# Substitutions in a minibinder against Ruminococcus UPF0122 protein DXB92_02580

The surface we are looking at was mostly helical, with aromatic and aliphatic side chains lying among charged ones. It belonged to the UPF0122 protein DXB92_02580 from Ruminococcus, and a 64-residue, four-helix minibinder covered it. Every structure and every effect on binding came from computational prediction, with nothing measured.

The target sequence: MSKDLRFAMLLDCYGEFLTPHQYRLTELYYCADLSLSEIAEIVGITRQGVRDGIKRGEQILQEMEDKLQFAARFNALRENYSAIASTLQSIQTQTADQPQVQTACREAMEAVHHGLELL

The starting binder: MLLSFEELKKNIKEFLEKNPEQKEYWKKIRDDEEAQKKFEEAAKNSPFPIVYETLYILFKYIKI

This is the structural model for those sequences.
Amino acid sequence: MSKDLRFAMLLDCYGEFLTPHQYRLTELYYCADLSLSEIAEIVGITRQGVRDGIKRGEQILQEMEDKLQFAARFNALRENYSAIASTLQSIQTQTADQPQVQTACREAMEAVHHGLELL
Amino acid sequence: MLLSFEELKKNIKEFLEKNPEQKEYWKKIRDDEEAQKKFEEAAKNSPFPIVYETLYILFKYIKI
């Protein structure tokens, strides 16, 4: 399947702001990974109707991200936390015999873990 | 680039004016207590609950 996985993430961010029809078609396509023909059979509309509905859902999801940038913001935050975690692990490796540094790194790692939970 | 709260409100207004089916859907949520409860439950179980809370607040304060 050559589906664009970005839309699965955009559904996670914005899916509840789609109409129920838009959400159902787009979710079946990107999250359940069904073909247009399989979705058409399940929903009871034509294959072209499914394709049109998915394209409309994609347009809405992309326009919300273009206007709001929440997915980009979450990705940037996640990347920042990952970089901080990597740096803390490097410091721990280089300072194994310095207990005050080890304690500070562990406390900082807990803050990183908590920040990731808030996403 | 981070958008200010005022820029977010402006962008949401433009989005709703361009997309009448979303505008009417959101009016139903704002006008119907049962729909609000369903939206709040979905937002609580979202993988990104902060997004849903922020968008709900923004849509609530934008007059449409």
């Amino acid at each position: 399947m050559s589906k664009d996985l970005r839309f699965a993430m955009l559904l996670d961010c914005y899916g509840e702001f789609l109409t129920p029809h838009q959400y159902r078609l787009t979710e079946l396509y990107y999250c359940a990974d069904l073909s247009l023909s399989e979705i058409a059979e399940i929903v009871g509309i034509t294959r072209q109707g499914v394709r049109d509905g998915i394209k409309r859902g994609e347009q809405i999801l992309q326009e919300m991200e273009d206007k709001l940038q929440f997915a980009a913001r979450f990705n940037a935050l996640r990347e920042n936390y990952s970089a901080i975690a990597s740096t803390l692990q490097s410091i721990q490796t280089q300072t194994a015999d310095q207990p005050q540094v080890q304690t500070a790194c562990r406390e900082a790692m807990e803050a990183v873990h908590h920040g990731l939970e808030l996403l | 680039m981070l958008l200010s709260f005022e820029e977010l409100k402006k962008n949401i207004k433009e989005f709703l004016e361009k997309n009448p089916e979303q505008k009417e859907y959101w009016k139903k949520i704002r006008d119907d207590e049962e729909a609000q409860k369903k939206f709040e439950e979905a937002a609580k179980n979202s993988p990104f609950p902060i997004v849903y809370e922020t968008l709900y607040i923004l849509f609530k304060y934008i007059k449409i």

Each design was built on the running best and compared with it. Substitutions were always in the binder, and the contact partners I name belong to the target.

## P47K + V51I

The predicted effect of P47K + V51I was stronger binding. In the loop before helix 4, proline had rested against target D12; lysine kept that contact and added a salt bridge. In helix 4, the longer isoleucine retained valine's contacts with F70 and F74 and also reached C13. Either could have helped, and both were carried forward.

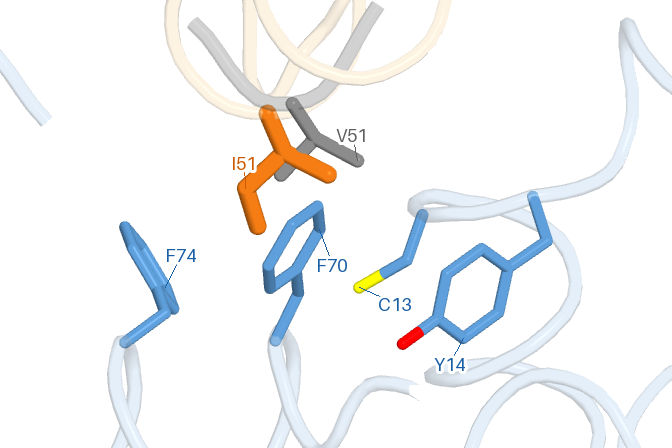
V51I beside target C13, Y14, F70 and F74, with the old side chain gray, the new one orange and target residues blue. Dashes in these pictures mark polar contacts in a single prediction; the discussion ignores those that don't recur across predictions.

## Q22P

Next to the running best, the Q22P variant was predicted to bind better. This helix 2 glutamine had hydrogen-bonded to the target's own Q22 and touched I60. Proline gave up the bond, kept I60 and gained F17. A compact, nonpolar ring probably suited those hydrophobic neighbors, and proline is often comfortable near the start of a helix. It stayed.

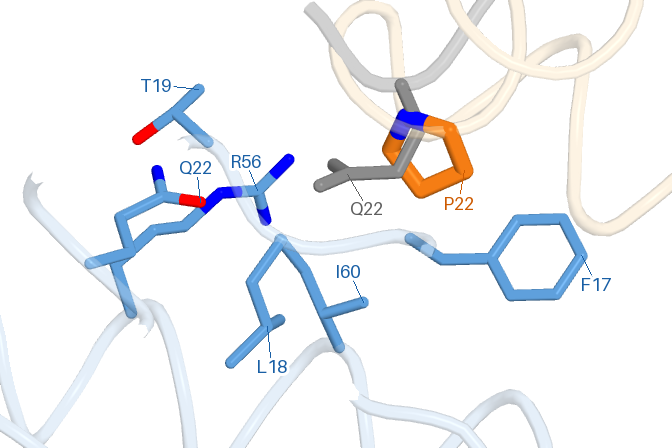
Q22P with target F17, Q22 and I60.

## T54E + F59H

Given T54E + F59H, the variant was expected to roughly equal the running best. In helix 4, glutamate preserved threonine's contact with target F70 and formed a salt bridge with R73, while histidine lost phenylalanine's hold on F17. Binder K47 also lost its bridge to D12. Gains and losses may have cancelled, and neither substitution was kept.

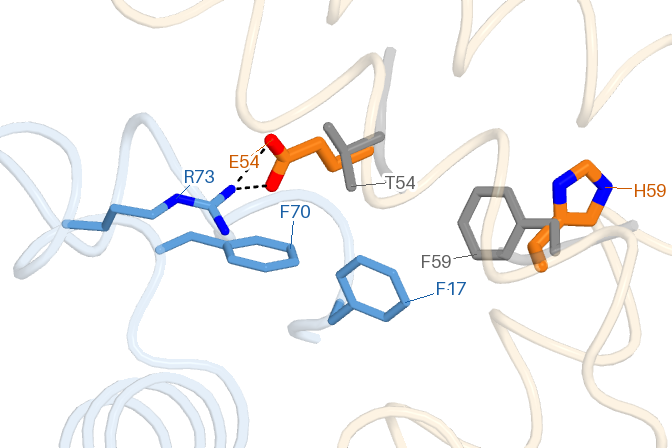
T54E + F59H with target F17, F70 and R73.

## L2Q

With L2Q, modelled binding was neither noticeably stronger nor weaker. Leucine, in the N-terminal loop, had only grazed target R73, and glutamine found no lasting partner, so little seemed at stake. Leucine remained.

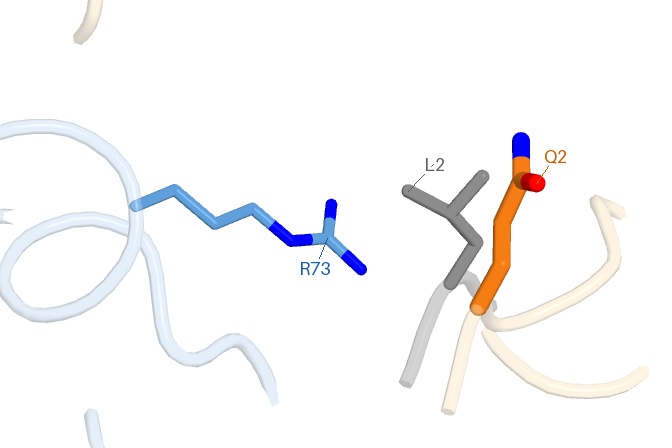
L2Q near target R73.

## F48G + L58V

Against the running best, F48G + L58V was predicted to bind far worse. The loop residue F48 had nestled among target M9, D12, C13 and F74, whereas L58 in helix 4 only skimmed F70. The variant could not be placed reliably on the target. Removing the ring was the natural suspect, though this pair could not establish that.

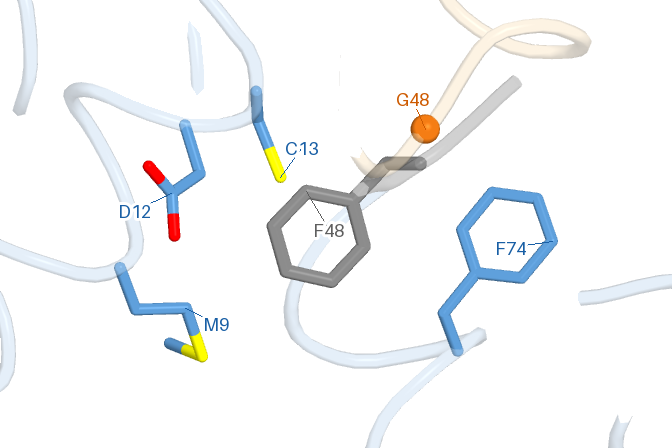
F48G with target M9, D12, C13 and F74.

## N11E + I50M

Given N11E + I50M, binding was expected to fall far short of the running best. In helix 1, asparagine's hydrogen bond to the backbone of target K67 gave way to a salt bridge with that residue. In helix 4, methionine settled against F74 and L119, where isoleucine had only brushed L118 and L119. Binder L8 lost L68, but the contacts hardly explained so large a drop.

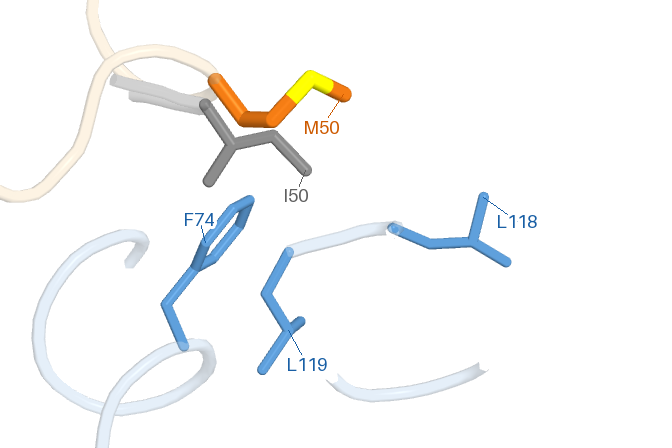
I50M with target F74, L118 and L119.

## M1S + F15L

The computed effect of M1S + F15L was tighter binding. The N-terminal residue stayed peripheral, trading a glancing touch on target R73 for one on Q69. In helix 1, leucine kept phenylalanine's contacts with E63 and M64 and added K67, while binder P22 reached M64. The smaller side chain may have let the surfaces fit more closely, though it was not tested alone. Both went forward.

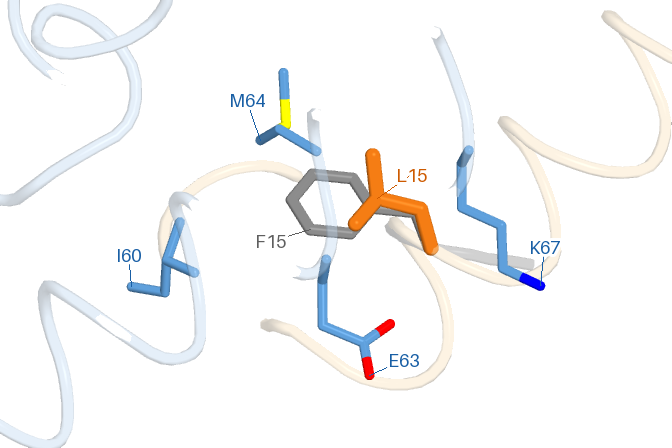
F15L with target I60, E63, M64 and K67.

## F5Y + N11I + A42M

Next to the running best, F5Y + N11I + A42M bound better in the model. Position 5 in helix 1 had no stable target contact before or after. Further along, isoleucine gave up asparagine's backbone hydrogen bond but lay against target K67 and L68. In helix 3, alanine had scarcely reached E16, whereas methionine met both E16 and Y23.

The binder also shifted, bringing its L15 and L16 onto target F17. Broader nonpolar contact plausibly helped, but no single substitution could take the credit. All three were retained.

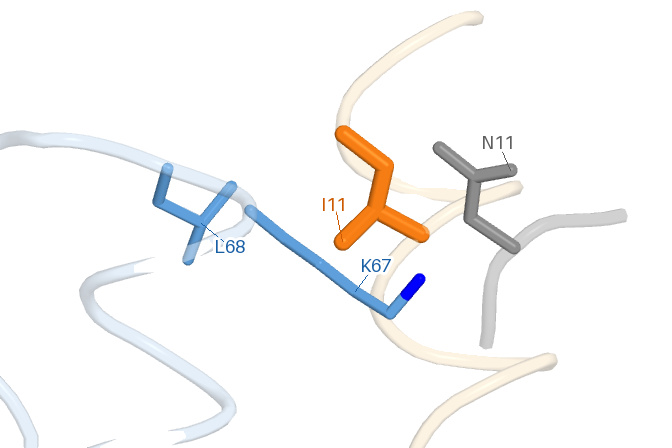
N11I with target K67 and L68, the old binder laid onto the new pose.

## F48Y

Given F48Y, the variant was expected to trail the running best badly. The loop phenylalanine now lay against target C13 and F70; tyrosine instead touched D12, C13 and F74, and binder S46 lost its hydrogen bond to E16. I would infer that the added hydroxyl fitted poorly and disturbed the loop.

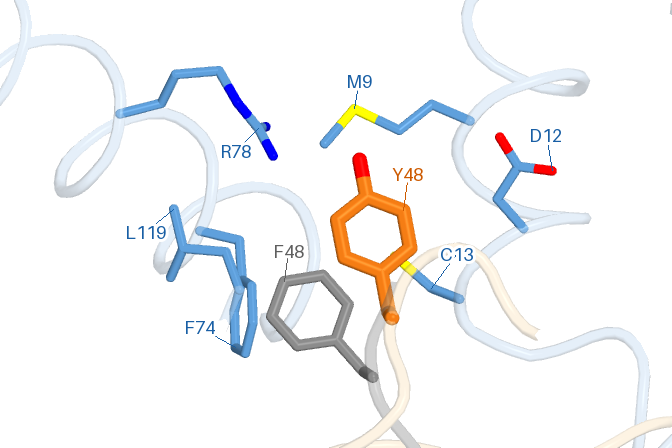
F48Y with target D12, C13 and F74, the old binder laid onto the new pose.

## P22R + S46A

The predicted effect of P22R + S46A was much weaker binding, with no trustworthy placement on the target. Proline in helix 2 had touched target F17, and the loop serine had hydrogen-bonded to E16 and the backbone of D12. A long, charged arginine beside F17 or the missing hydroxyl could each have been responsible.

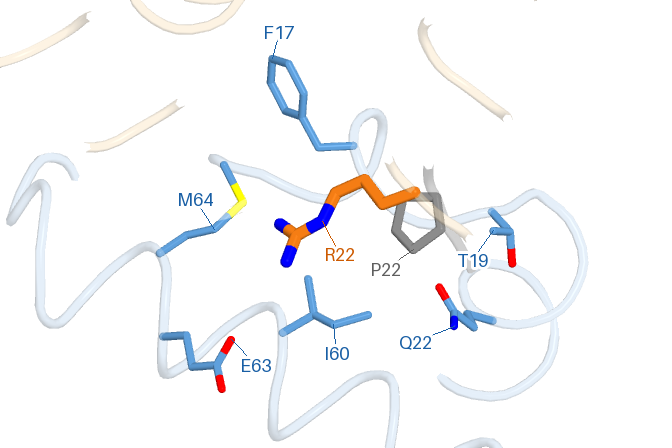
P22R with target F17, Q22 and I60.

## K18E + P22Q

Compared with the running best, K18E + P22Q was modelled as binding far worse. In helix 1, lysine had formed a salt bridge with target E63. Glutamate bridged to K67 instead but put a negative charge next to E63, a likely source of repulsion. Glutamine kept F17 and regained its hydrogen bond to target Q22, yet this undid a substitution that had helped alone, so both probably contributed.

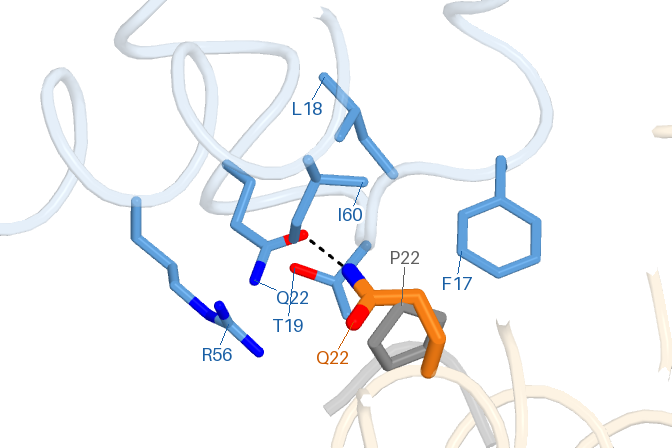
P22Q with target F17, Q22 and I60.

## Y25A

Given Y25A, expected binding fell well below the running best. The helix 2 tyrosine had leaned on target P20, and alanine held on to nothing. Binder E21 and K47 also lost packing against R56 and M9, suggesting that the ring helped seat the wider interface.

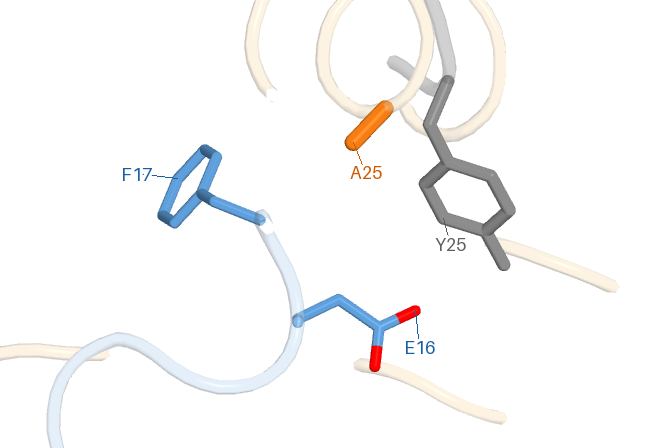
Y25A with target E16 and F17, the old binder laid onto the new pose.

## K18R + L55Y

The computed effect of K18R + L55Y was a large loss of binding. Arginine in helix 1 preserved lysine's salt bridge to target E63. In helix 4, tyrosine exchanged leucine's nonpolar contact with F17 for contact with E16 and hydrogen bonds to the backbone of both. Binder F39 and M42 lost P20 and Y23. Tyrosine's bulk seemed the likelier cause, though it was not isolated.

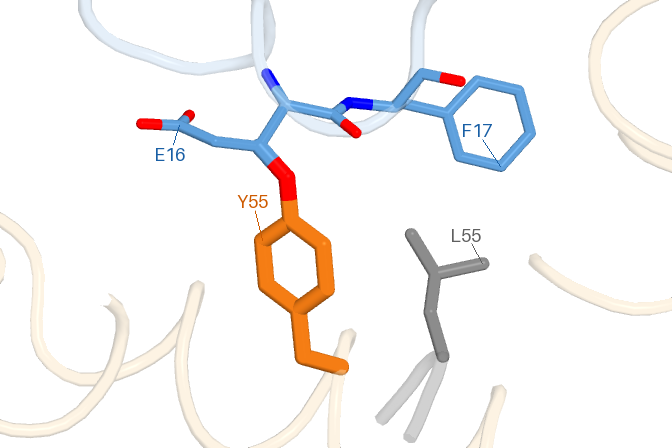
L55Y with target E16 and F17.

## E21D + M42K

Beside the running best, E21D + M42K was predicted to bind much more poorly. In helix 2, the shorter aspartate kept the salt bridge to target R56 and hydrogen-bonded to Q22, but lost glutamate's packing along R56. In helix 3, lysine only skimmed E16 and Y23, where methionine had sat closely. Charge apparently could not replace close fit at one or both sites.

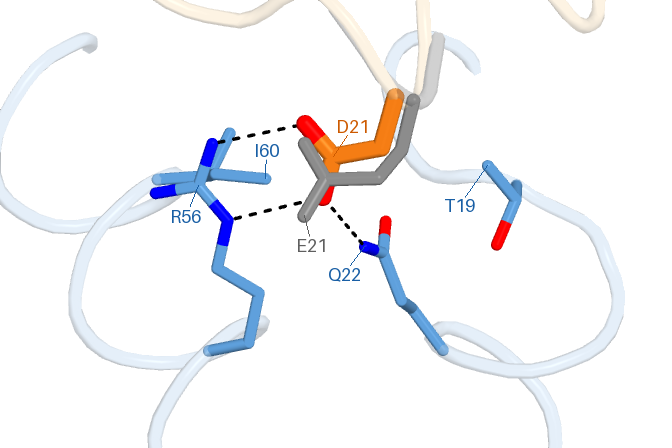
E21D with target Q22, R56 and I60.

## L3P + I12V + K44E

Given L3P + I12V + K44E, the variant was expected to lag far behind the running best. Position 3, in the N-terminal loop, went from grazing target L68 and F70 to grazing R73. In helix 1, isoleucine had lightly touched F17 and M64, and valine only F17. Position 44 in helix 3 had no firm target partner either way. These small changes did not explain the result, although binder N19, E21 and F39 also lost contacts.

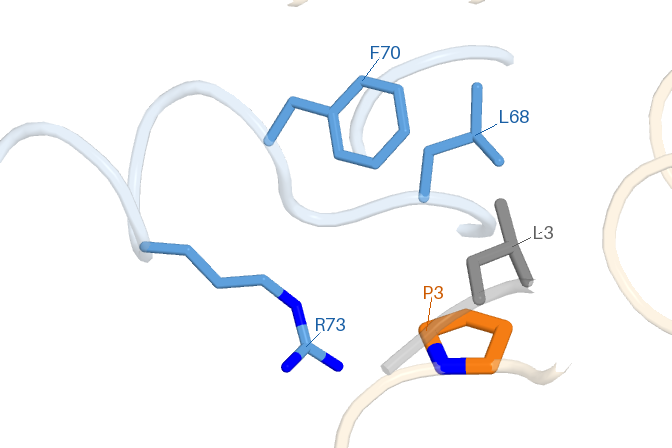
L3P near target L68, F70 and R73.

## L15F + P22Q + K47P

The modelled effect of L15F + P22Q + K47P, restoring three starting residues, was far weaker binding. In helix 1, phenylalanine gained target I60 but lost K67. In helix 2, glutamine left F17 for T19 and a hydrogen bond to target Q22. The loop proline kept D12 but lost M9 and F74. Binder L16 also left F17, so reduced hydrophobic contact was a plausible shared cause.

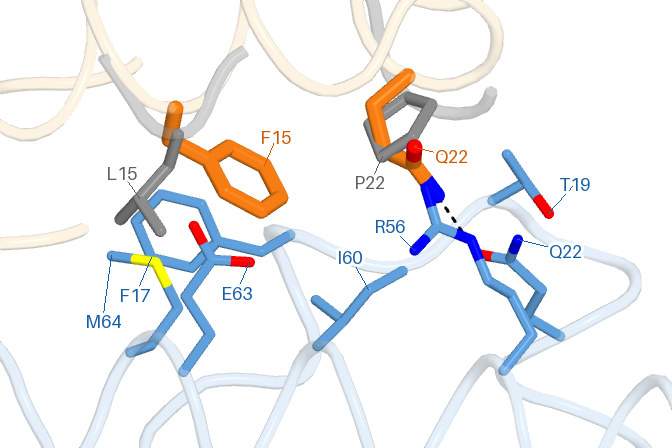
L15F + P22Q with target F17, Q22, I60, E63 and M64.

## F48L

Next to the running best, the F48L variant was predicted to bind far worse. Replacing the loop ring that touched target C13 and F70 left no dependable binding arrangement. Taken with glycine and tyrosine, this suggested that the site needed phenylalanine's particular flat, nonpolar shape.

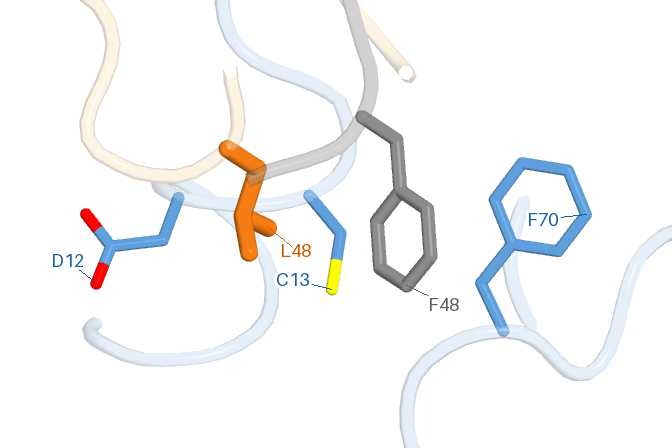
F48L with target D12, C13 and F70, the variant laid onto the earlier design's pose.

## What the target wanted

The best design combined M1S + F5Y + N11I + F15L + Q22P + A42M + P47K + V51I. It was predicted to bind far better than the start, through a confidently modelled interface.

Its sequence: SLLSYEELKKIIKELLEKNPEPKEYWKKIRDDEEAQKKFEEMAKNSKFPIIYETLYILFKYIKI

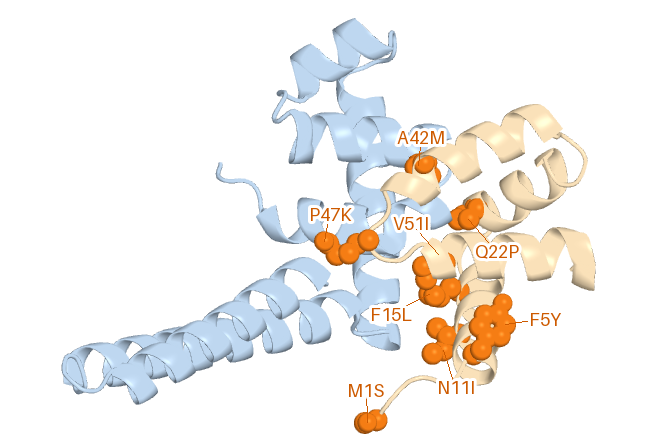
The final complex, with the target pale blue, the binder pale orange and side chains that differ from the start as orange spheres.

The predictions favored nonpolar cover for target F17, supplied by binder L15, L16, P22 and L55, and for F70, supplied by F48, I50 and I51. Single substitutions gave the clearest guidance: phenylalanine at 48, proline over glutamine at 22, and tyrosine over alanine at 25. Combined substitutions pointed more tentatively to hydrophobic side chains at 11 and 42, and to lysine at 47.

Around that core, the favored design paired binder K18 with target E63 and E21 with R56, while N19 hydrogen-bonded to both target residues and S46 to D12 and E16. The predictions argued against replacing F48 or trimming Y25 and, less certainly, against an acid at 18 or a bulky ring at 55. Above all, they gave little reason to trade close packing for an extra hydrogen bond or salt bridge.